Designing a minibinder against an AprI/Inh family metalloprotease inhibitor

A serine near the target's N-terminus stands out in this site, with both its side chain and backbone hydrogen-bonded to a helix of the starting 75-residue minibinder. The target is an AprI/Inh family metalloprotease inhibitor from Pseudomonadota, possibly a single domain of it.

Target sequence: MASSLVLPSAGSLAGQWVITDKGVSCRVRLETQEMSSANGYALTLLTPCPEQLLPASSVAWRPAPDGIELLAHDGSSTVFFSREGNHYRSDIWNDTGKILKRKAG

Starting binder: SDIEVIVAATLDYERGKLEGDVVFVKNGKRIGLYYFEAHIGNSPEEVLEVIYELYPDLPYREEILEALEDFYAKQ

Predicted complex (target, then binder):
Amino acid sequence: MASSLVLPSAGSLAGQWVITDKGVSCRVRLETQEMSSANGYALTLLTPCPEQLLPASSVAWRPAPDGIELLAHDGSSTVFFSREGNHYRSDIWNDTGKILKRKAG
Amino acid sequence: SDIEVIVAATLDYERGKLEGDVVFVKNGKRIGLYYFEAHIGNSPEEVLEVIYELYPDLPYREEILEALEDFYAKQ
């Protein structure tokens, strides 16, 4: 069976987001500036981010049909956030994961 | 077979490109995700050529073309 869907554009996902896990958070910006080495777009830290919340190698991002993928310089995946309604959640198999949520304002 | 082939794509008119993924789904689970980038002016067949330059051994060539044609028909 073959079908298609519209992938969210980088522009539609761009902007400020908050990553939260167990009361710890940091702010990032999903940019629309391309990072060709990663086949993605630039990721900028707006606040300090502990390694356990976001690997330091996470420097880019890309839209995925089922979420948002964070990327290292070489395009390898560092964190994948799956779409859950209006939020995104990194999968961990035993508990809640990290939450990626758009910053209002 | 019970493999679902999906093309998930977007047209970026500002940059003149078509960006997307070829997605394979089996039993409701994503089992493959293959990023590609092509030009907005490409035909489905030209996009298929771009995909196979990136992934020469990718299975389901006919289904991928059908999914690309489905995407273009919805535009």

All structures and effects here come from a model that predicts the complex and rates its interface, not from experiment. The binder's first strand pairs with target Met1 to Leu7, while its second and third strands reach target Glu34 and the region around Pro65. Each candidate is compared with the parent sequence, the best design so far, and swaps carry forward only where stated.

1. Problem: What do D21Y in strand 2 and R30I and Y35R in strand 3 do together? Solution: Predicted binding is far weaker. In the parent, binder Arg30 forms a salt bridge with target Asp66, binder Tyr35 rests against target Asn39 and Arg62, and binder Asp21 makes only glancing contact. The candidate cannot be placed reliably, and no single swap can be blamed.

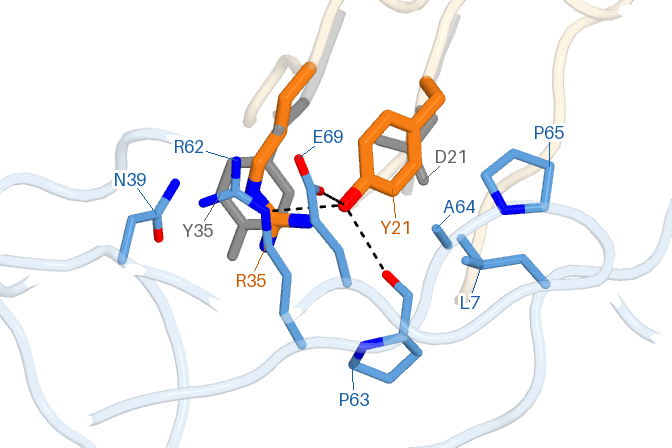
Binder swaps D21Y and Y35R, with old side chains gray and new ones orange, appear with target residues in blue, including Asn39, Arg62 and Pro65. In every panel, a dashed line is a polar contact in that particular model; the text counts only contacts that most of the models share.

2. Problem: How does A67Q in helix 2 fare? Solution: The candidate is much less likely to bind, by the model. Binder Ala67 grazes target Ala2, Ser3 and Ser4, and glutamine leaves no dependable binding arrangement. There may be room here only for a small side chain.

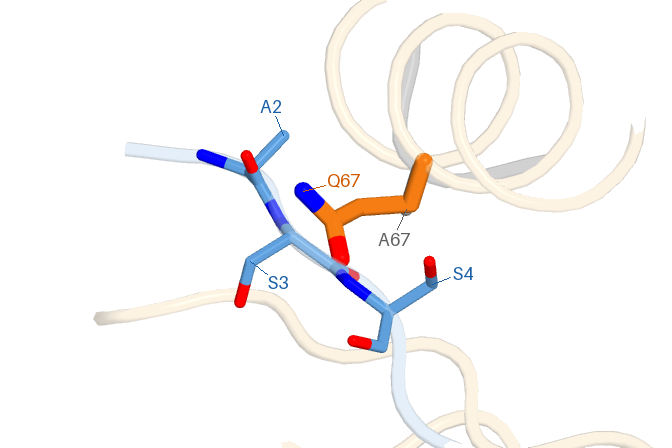
A67Q is overlaid on the parent's pose beside target Ala2, Ser3 and Ser4.

3. Problem: What happens with R30I alone? Solution: Predicted affinity is lower. Binder Arg30 loses its salt bridge to target Asp66. The binder docks differently, with its isoleucine against target Pro65 and Phe80 and a backbone hydrogen bond to target Ser82. The charge pair probably helps set the original orientation.

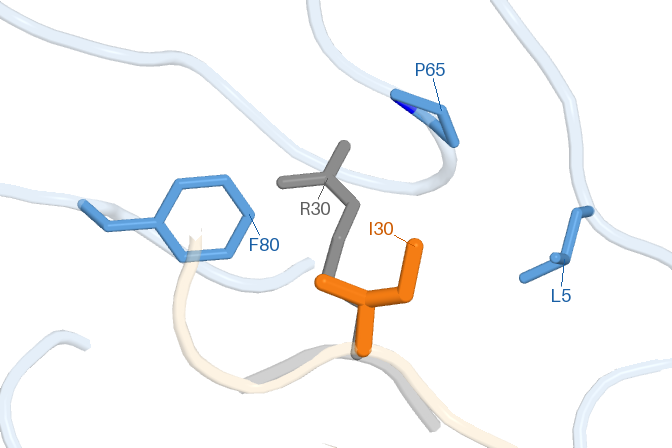
R30I is shown with target Leu5, Pro65 and Phe80, the parent overlaid on the new pose.

4. Problem: What follows from A9V in strand 1 with E19M and D21G in strand 2? Solution: The combination is predicted to be severely damaging. Binder Ala9 originally pairs with the backbone of target Leu5 and Leu7, and binder Glu19 hydrogen-bonds to target Tyr41. No trustworthy complex emerges. Methionine cannot readily replace that bond and glycine may loosen the sheet, but the causes are not separated.

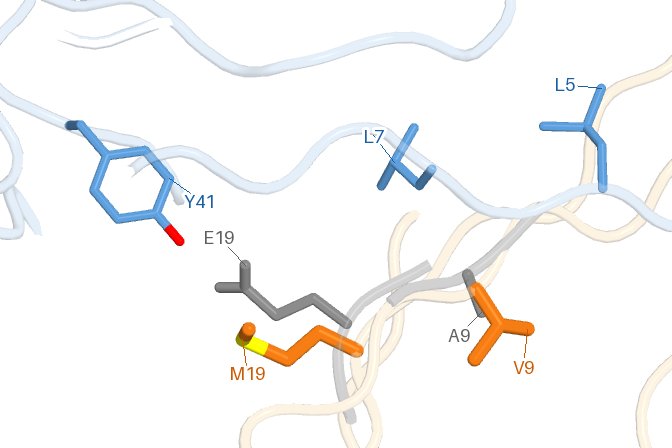
A9V and E19M appear with target Leu5, Leu7 and Tyr41.

5. Problem: What is the effect of E63D in helix 2? Solution: Predicted binding is stronger, and the swap enters the parent sequence. The side chain shortens but keeps its charge. Both versions merely brush target Ala2, so the contacts do not explain the gain.

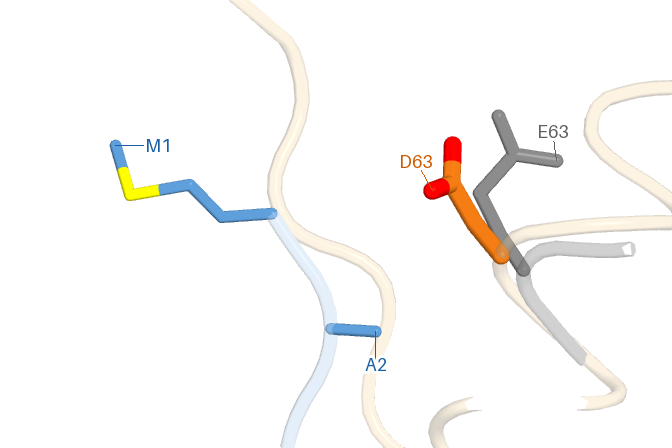
E63D is drawn beside target Met1 and Ala2.

6. Problem: How does T10R in strand 1 fare? Solution: Predicted affinity is much higher, and the swap is kept. Threonine lies against target Leu7, while arginine also reaches target Ser9, plausibly extending the grip along this segment. Elsewhere, binder Arg30 gains contact with target Phe80, although binder Ala8, Arg15 and Lys17 lose links to target Leu7, Thr32 and Glu34, respectively.

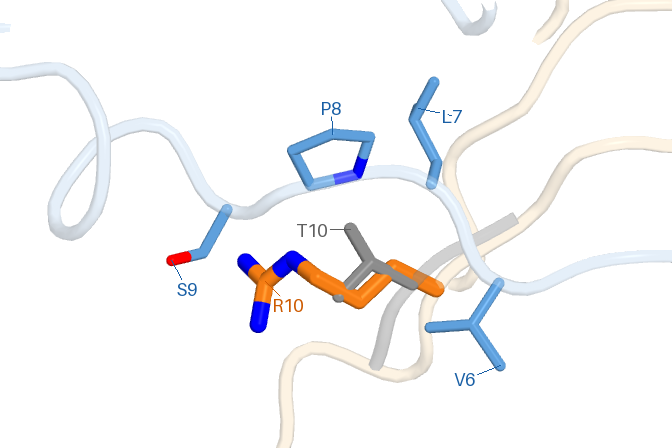
T10R appears with target Val6, Leu7, Pro8 and Ser9.

7. Problem: What does the loop swap S43T do? Solution: It is predicted to be tolerated, but is not kept. Neither residue contacts the target consistently, so the extra methyl group probably matters little.

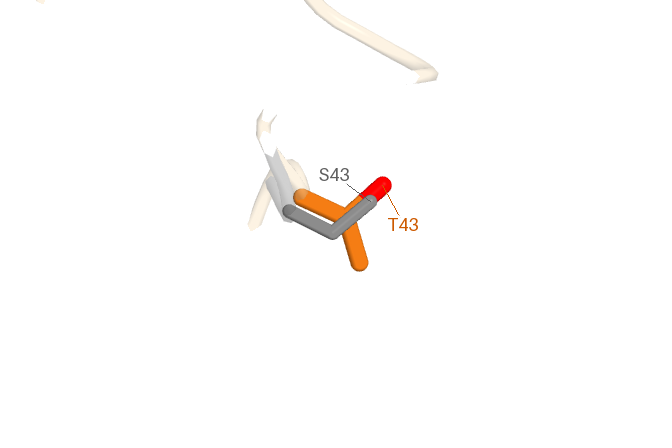
S43T is shown with no target residue close enough to draw.

8. Problem: What comes of E4Y in strand 1, Y35T in strand 3 and E66Q in helix 2? Solution: By the model, binding becomes far less likely. Binder Glu4 had skimmed target Met1 and Ser3, binder Tyr35 covered target Asn39 and Arg62, and binder Glu66 leaned on target Ala2. The new placement is uncertain, and losing the ring of Tyr35 is only one possible cause.

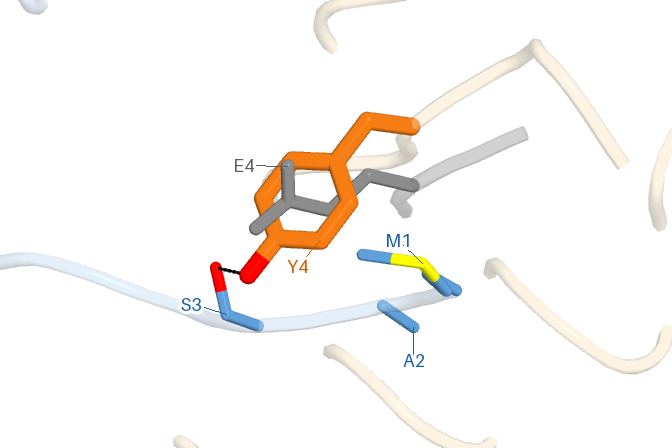
E4Y is drawn with target Met1, Ala2 and Ser3.

9. Problem: How do I3L and V5Q in strand 1 combine with A67N in helix 2? Solution: Predicted binding is much weaker, with no reliable docking. All three positions adjoin the target's N-terminus, where binder Val5 pairs with the backbone of target Met1 and Ser3. Losing a strand-favoring valine or enlarging binder Ala67, as in candidate 2, could be responsible.

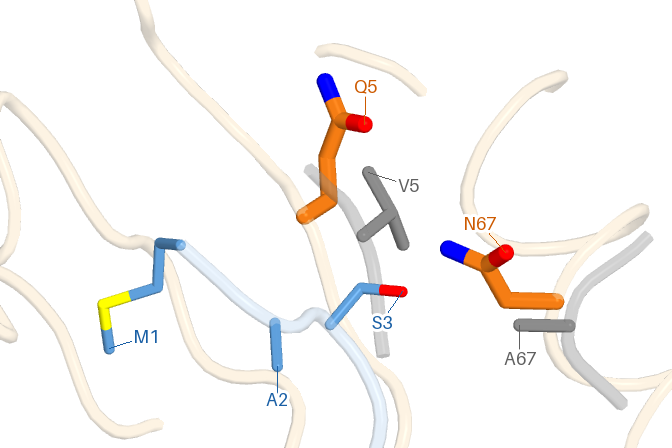
V5Q and A67N appear beside target Met1, Ala2 and Ser3.

10. Problem: What do A9M in strand 1, V23E in strand 2 and F71Y in helix 2 do? Solution: Predicted affinity is far lower, and the binder sits differently. Its residue 9 trades backbone pairing with target Leu5 and Leu7 for a faint touch on target Trp93. Binder residues 23 and 71 leave target Pro65 and Ser4, respectively. Each swap's share is unknown.

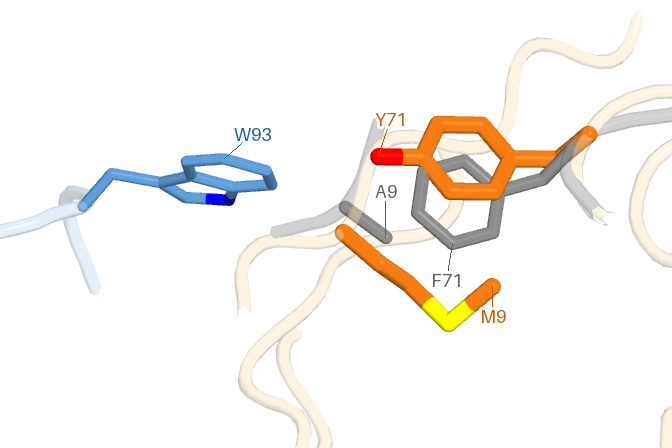
A9M and F71Y are shown with target Trp93, the parent overlaid on the new pose.

11. Problem: What is the effect of L33M in strand 3? Solution: Predicted binding is weaker. Leucine rests on target Pro65, and methionine touches target Ala64 as well. The branched, less flexible leucine may simply fit the proline better, despite the wider reach of methionine.

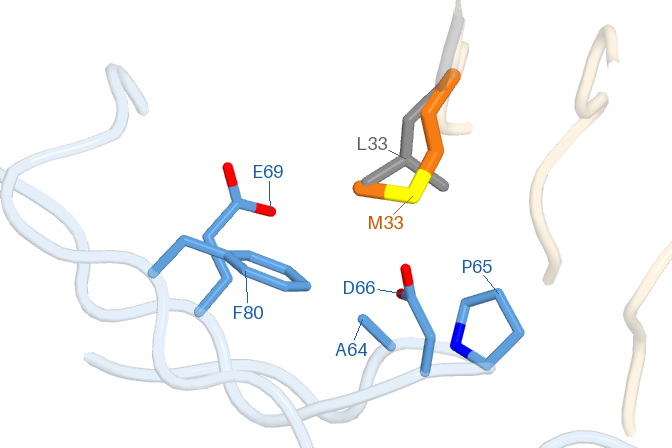
L33M appears with target Ala64, Pro65, Asp66, Glu69 and Phe80.

12. Problem: How do E4D in strand 1, E37Q in strand 3 and E62D in helix 2 fare? Solution: The set is predicted to be advantageous, and all three carry forward. Binder Asp4 still grazes target Met1 but no longer Ser3, binder Gln37 newly brushes target Asn39, and binder Asp62 stays clear. Binder Arg15 regains its hydrogen bond to target Thr32, and binder Lys17 its salt bridge to target Glu34. The benefit may be indirect and cannot be assigned to one swap.

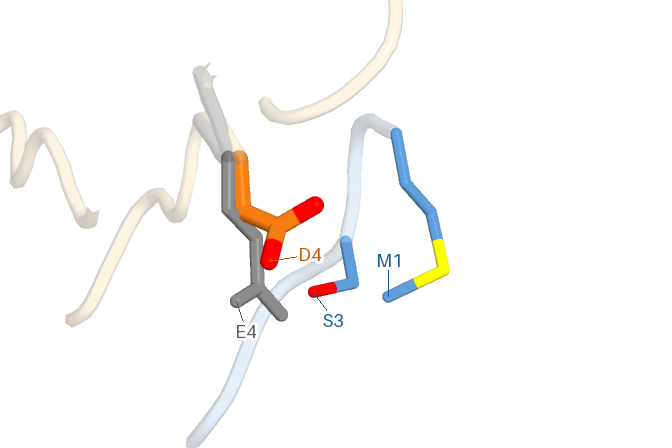
E4D is drawn beside target Met1 and Ser3.

13. Problem: What follows from I3F in strand 1, K17W in strand 2 and E66F in helix 2? Solution: Modelled affinity is much lower. Binder positions 3 and 66 keep their contacts with target Met1 and Ala2. Tryptophan lies against target Glu34 but cannot form lysine's salt bridge, and binder Ile6 loses target Ser4. Either loss may contribute.

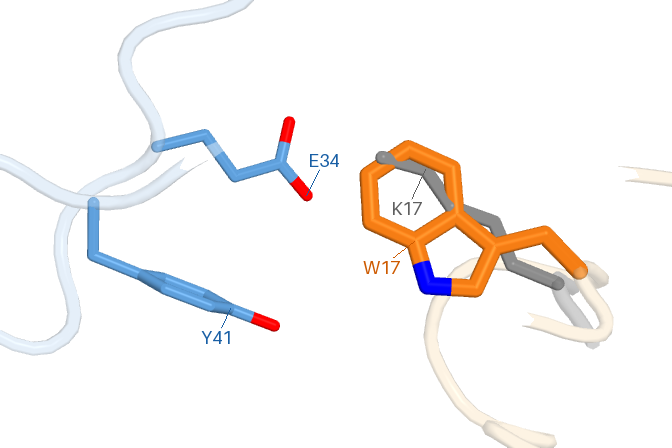
K17W appears with target Glu34 and Tyr41.

14. Problem: What happens with the loop swap D57N? Solution: Predicted binding is about the same, and the parent sequence stands. The swap removes a charge at a position with no stable target contact before or after.

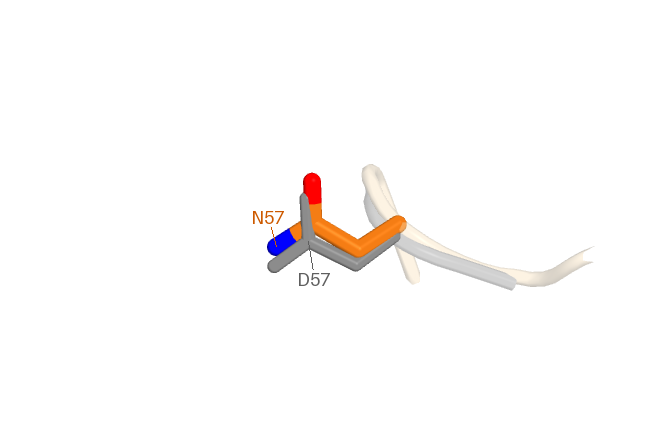
D57N is shown without target residues, none being near enough.

15. Problem: How does the loop swap I40V fare? Solution: Predicted affinity is essentially unchanged, and the swap is not adopted. Neither isoleucine nor the smaller valine engages the target steadily.

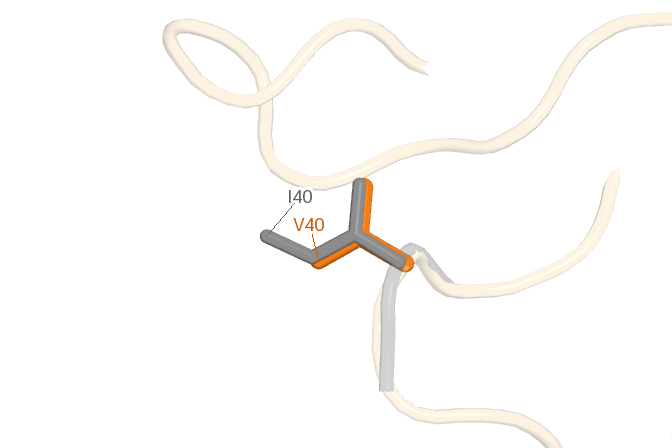
I40V appears with no target residue within drawing range.

16. Problem: What does I6G in strand 1 do? Solution: It is predicted to be damaging. Isoleucine nestles against target Ser4 and Leu5, whereas glycine only skims target Ser3. Binder Val5, Ala8 and Phe71 also lose contacts with target Met1, Leu5 and Ser4, respectively, although binder Glu19 gains target Leu7. Flexible glycine probably loosens the paired strands.

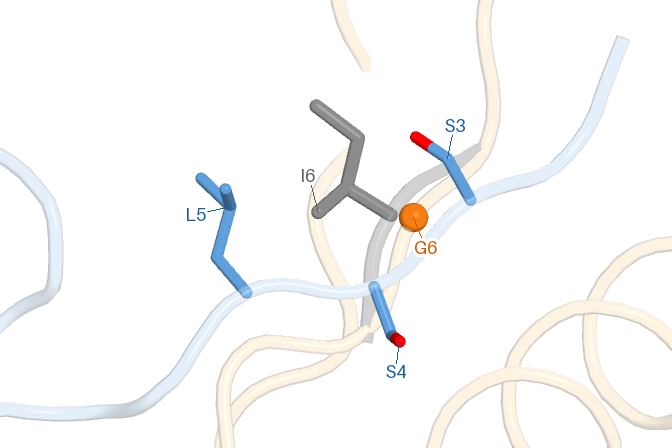
I6G is drawn with target Ser3, Ser4 and Leu5.

17. Problem: What comes of D21H in strand 2 with R30I and Y35F in strand 3? Solution: The candidate is far less likely to bind, by the model. Histidine adds a hydrogen bond to target Glu69 and phenylalanine retains target Asn39 and Arg62, but isoleucine gives up the salt bridge to target Asp66 and meets target Leu5. The binder shifts, and its Val5 unpairs from target Met1 and Ser3. These losses seem to outweigh the new contacts.

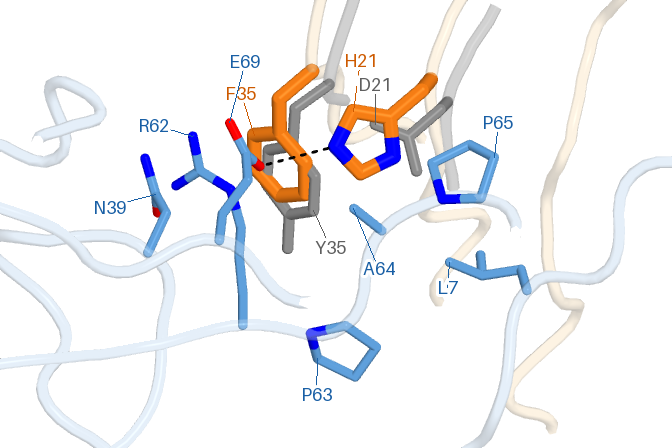
D21H and Y35F appear with target residues including Asn39, Arg62, Pro65 and Glu69.

18. Problem: What is the effect of V23Y in strand 2? Solution: Computed binding is weaker. Valine hardly reaches target Pro65, while tyrosine presses on it and hydrogen-bonds to target Asp66. Binder Arg30, however, loses its close packing against that aspartate, suggesting that the ring competes for the same space.

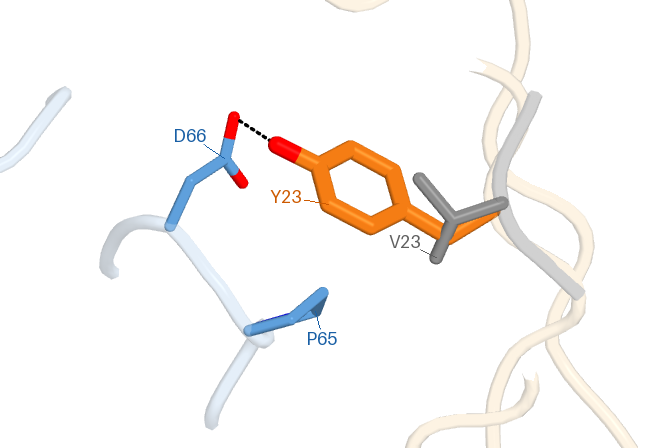
V23Y is drawn beside target Pro65 and Asp66.

19. Problem: What does the loop swap Y55H do? Solution: The model finds binding about equally likely, so the parent sequence is retained. Neither ring makes lasting contact with the target.

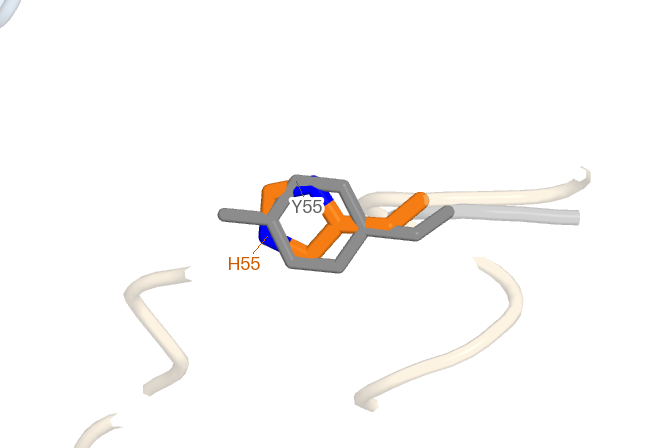
Y55H is shown with no target residue near enough to include.

The best design is candidate 12, which carries E4D, T10R, E37Q, E62D and E63D. Its predicted binding is far stronger than that of the starting binder, and its interface is modelled with confidence.

Final binder: SDIDVIVAARLDYERGKLEGDVVFVKNGKRIGLYYFQAHIGNSPEEVLEVIYELYPDLPYRDDILEALEDFYAKQ

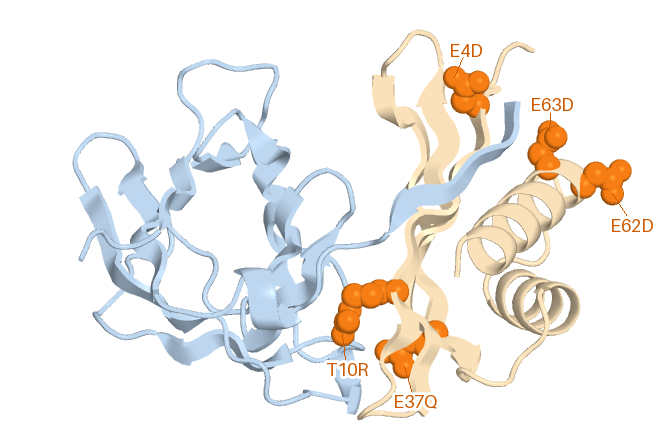
The final complex shows the target in pale blue and the binder in pale orange, with side chains changed from the start as orange spheres.

The predictions favor a binder strand whose positions 3, 5, 7 and 9 pair with the backbone of target Met1 to Leu7. Along it, hydrophobic Ile6 and small Ala8 meet target Leu5, and long Arg10 reaches target Leu7 and Ser9. On the binder's second helix, polar Asp70 and Lys74 and aromatic Phe71 surround target Ser4, though none is tested alone. Nearby, the model prefers alanine at binder position 67 and aspartate at 63.

Across the binder's sheet and adjoining loop, the predictions favor positive side chains facing the target's acids: Arg30 for target Asp66, and probably Arg15 and Lys17 for target Glu34. Compact hydrophobic binder residues, Leu33 and Val23, suit target Pro65, and binder Tyr35 keeps a ring over target Asn39 and Arg62. The predictions argue against glycine at binder position 6, extra bulk at 23 or 67, methionine at 33, and trading the salt bridge at 30 for hydrophobic contact.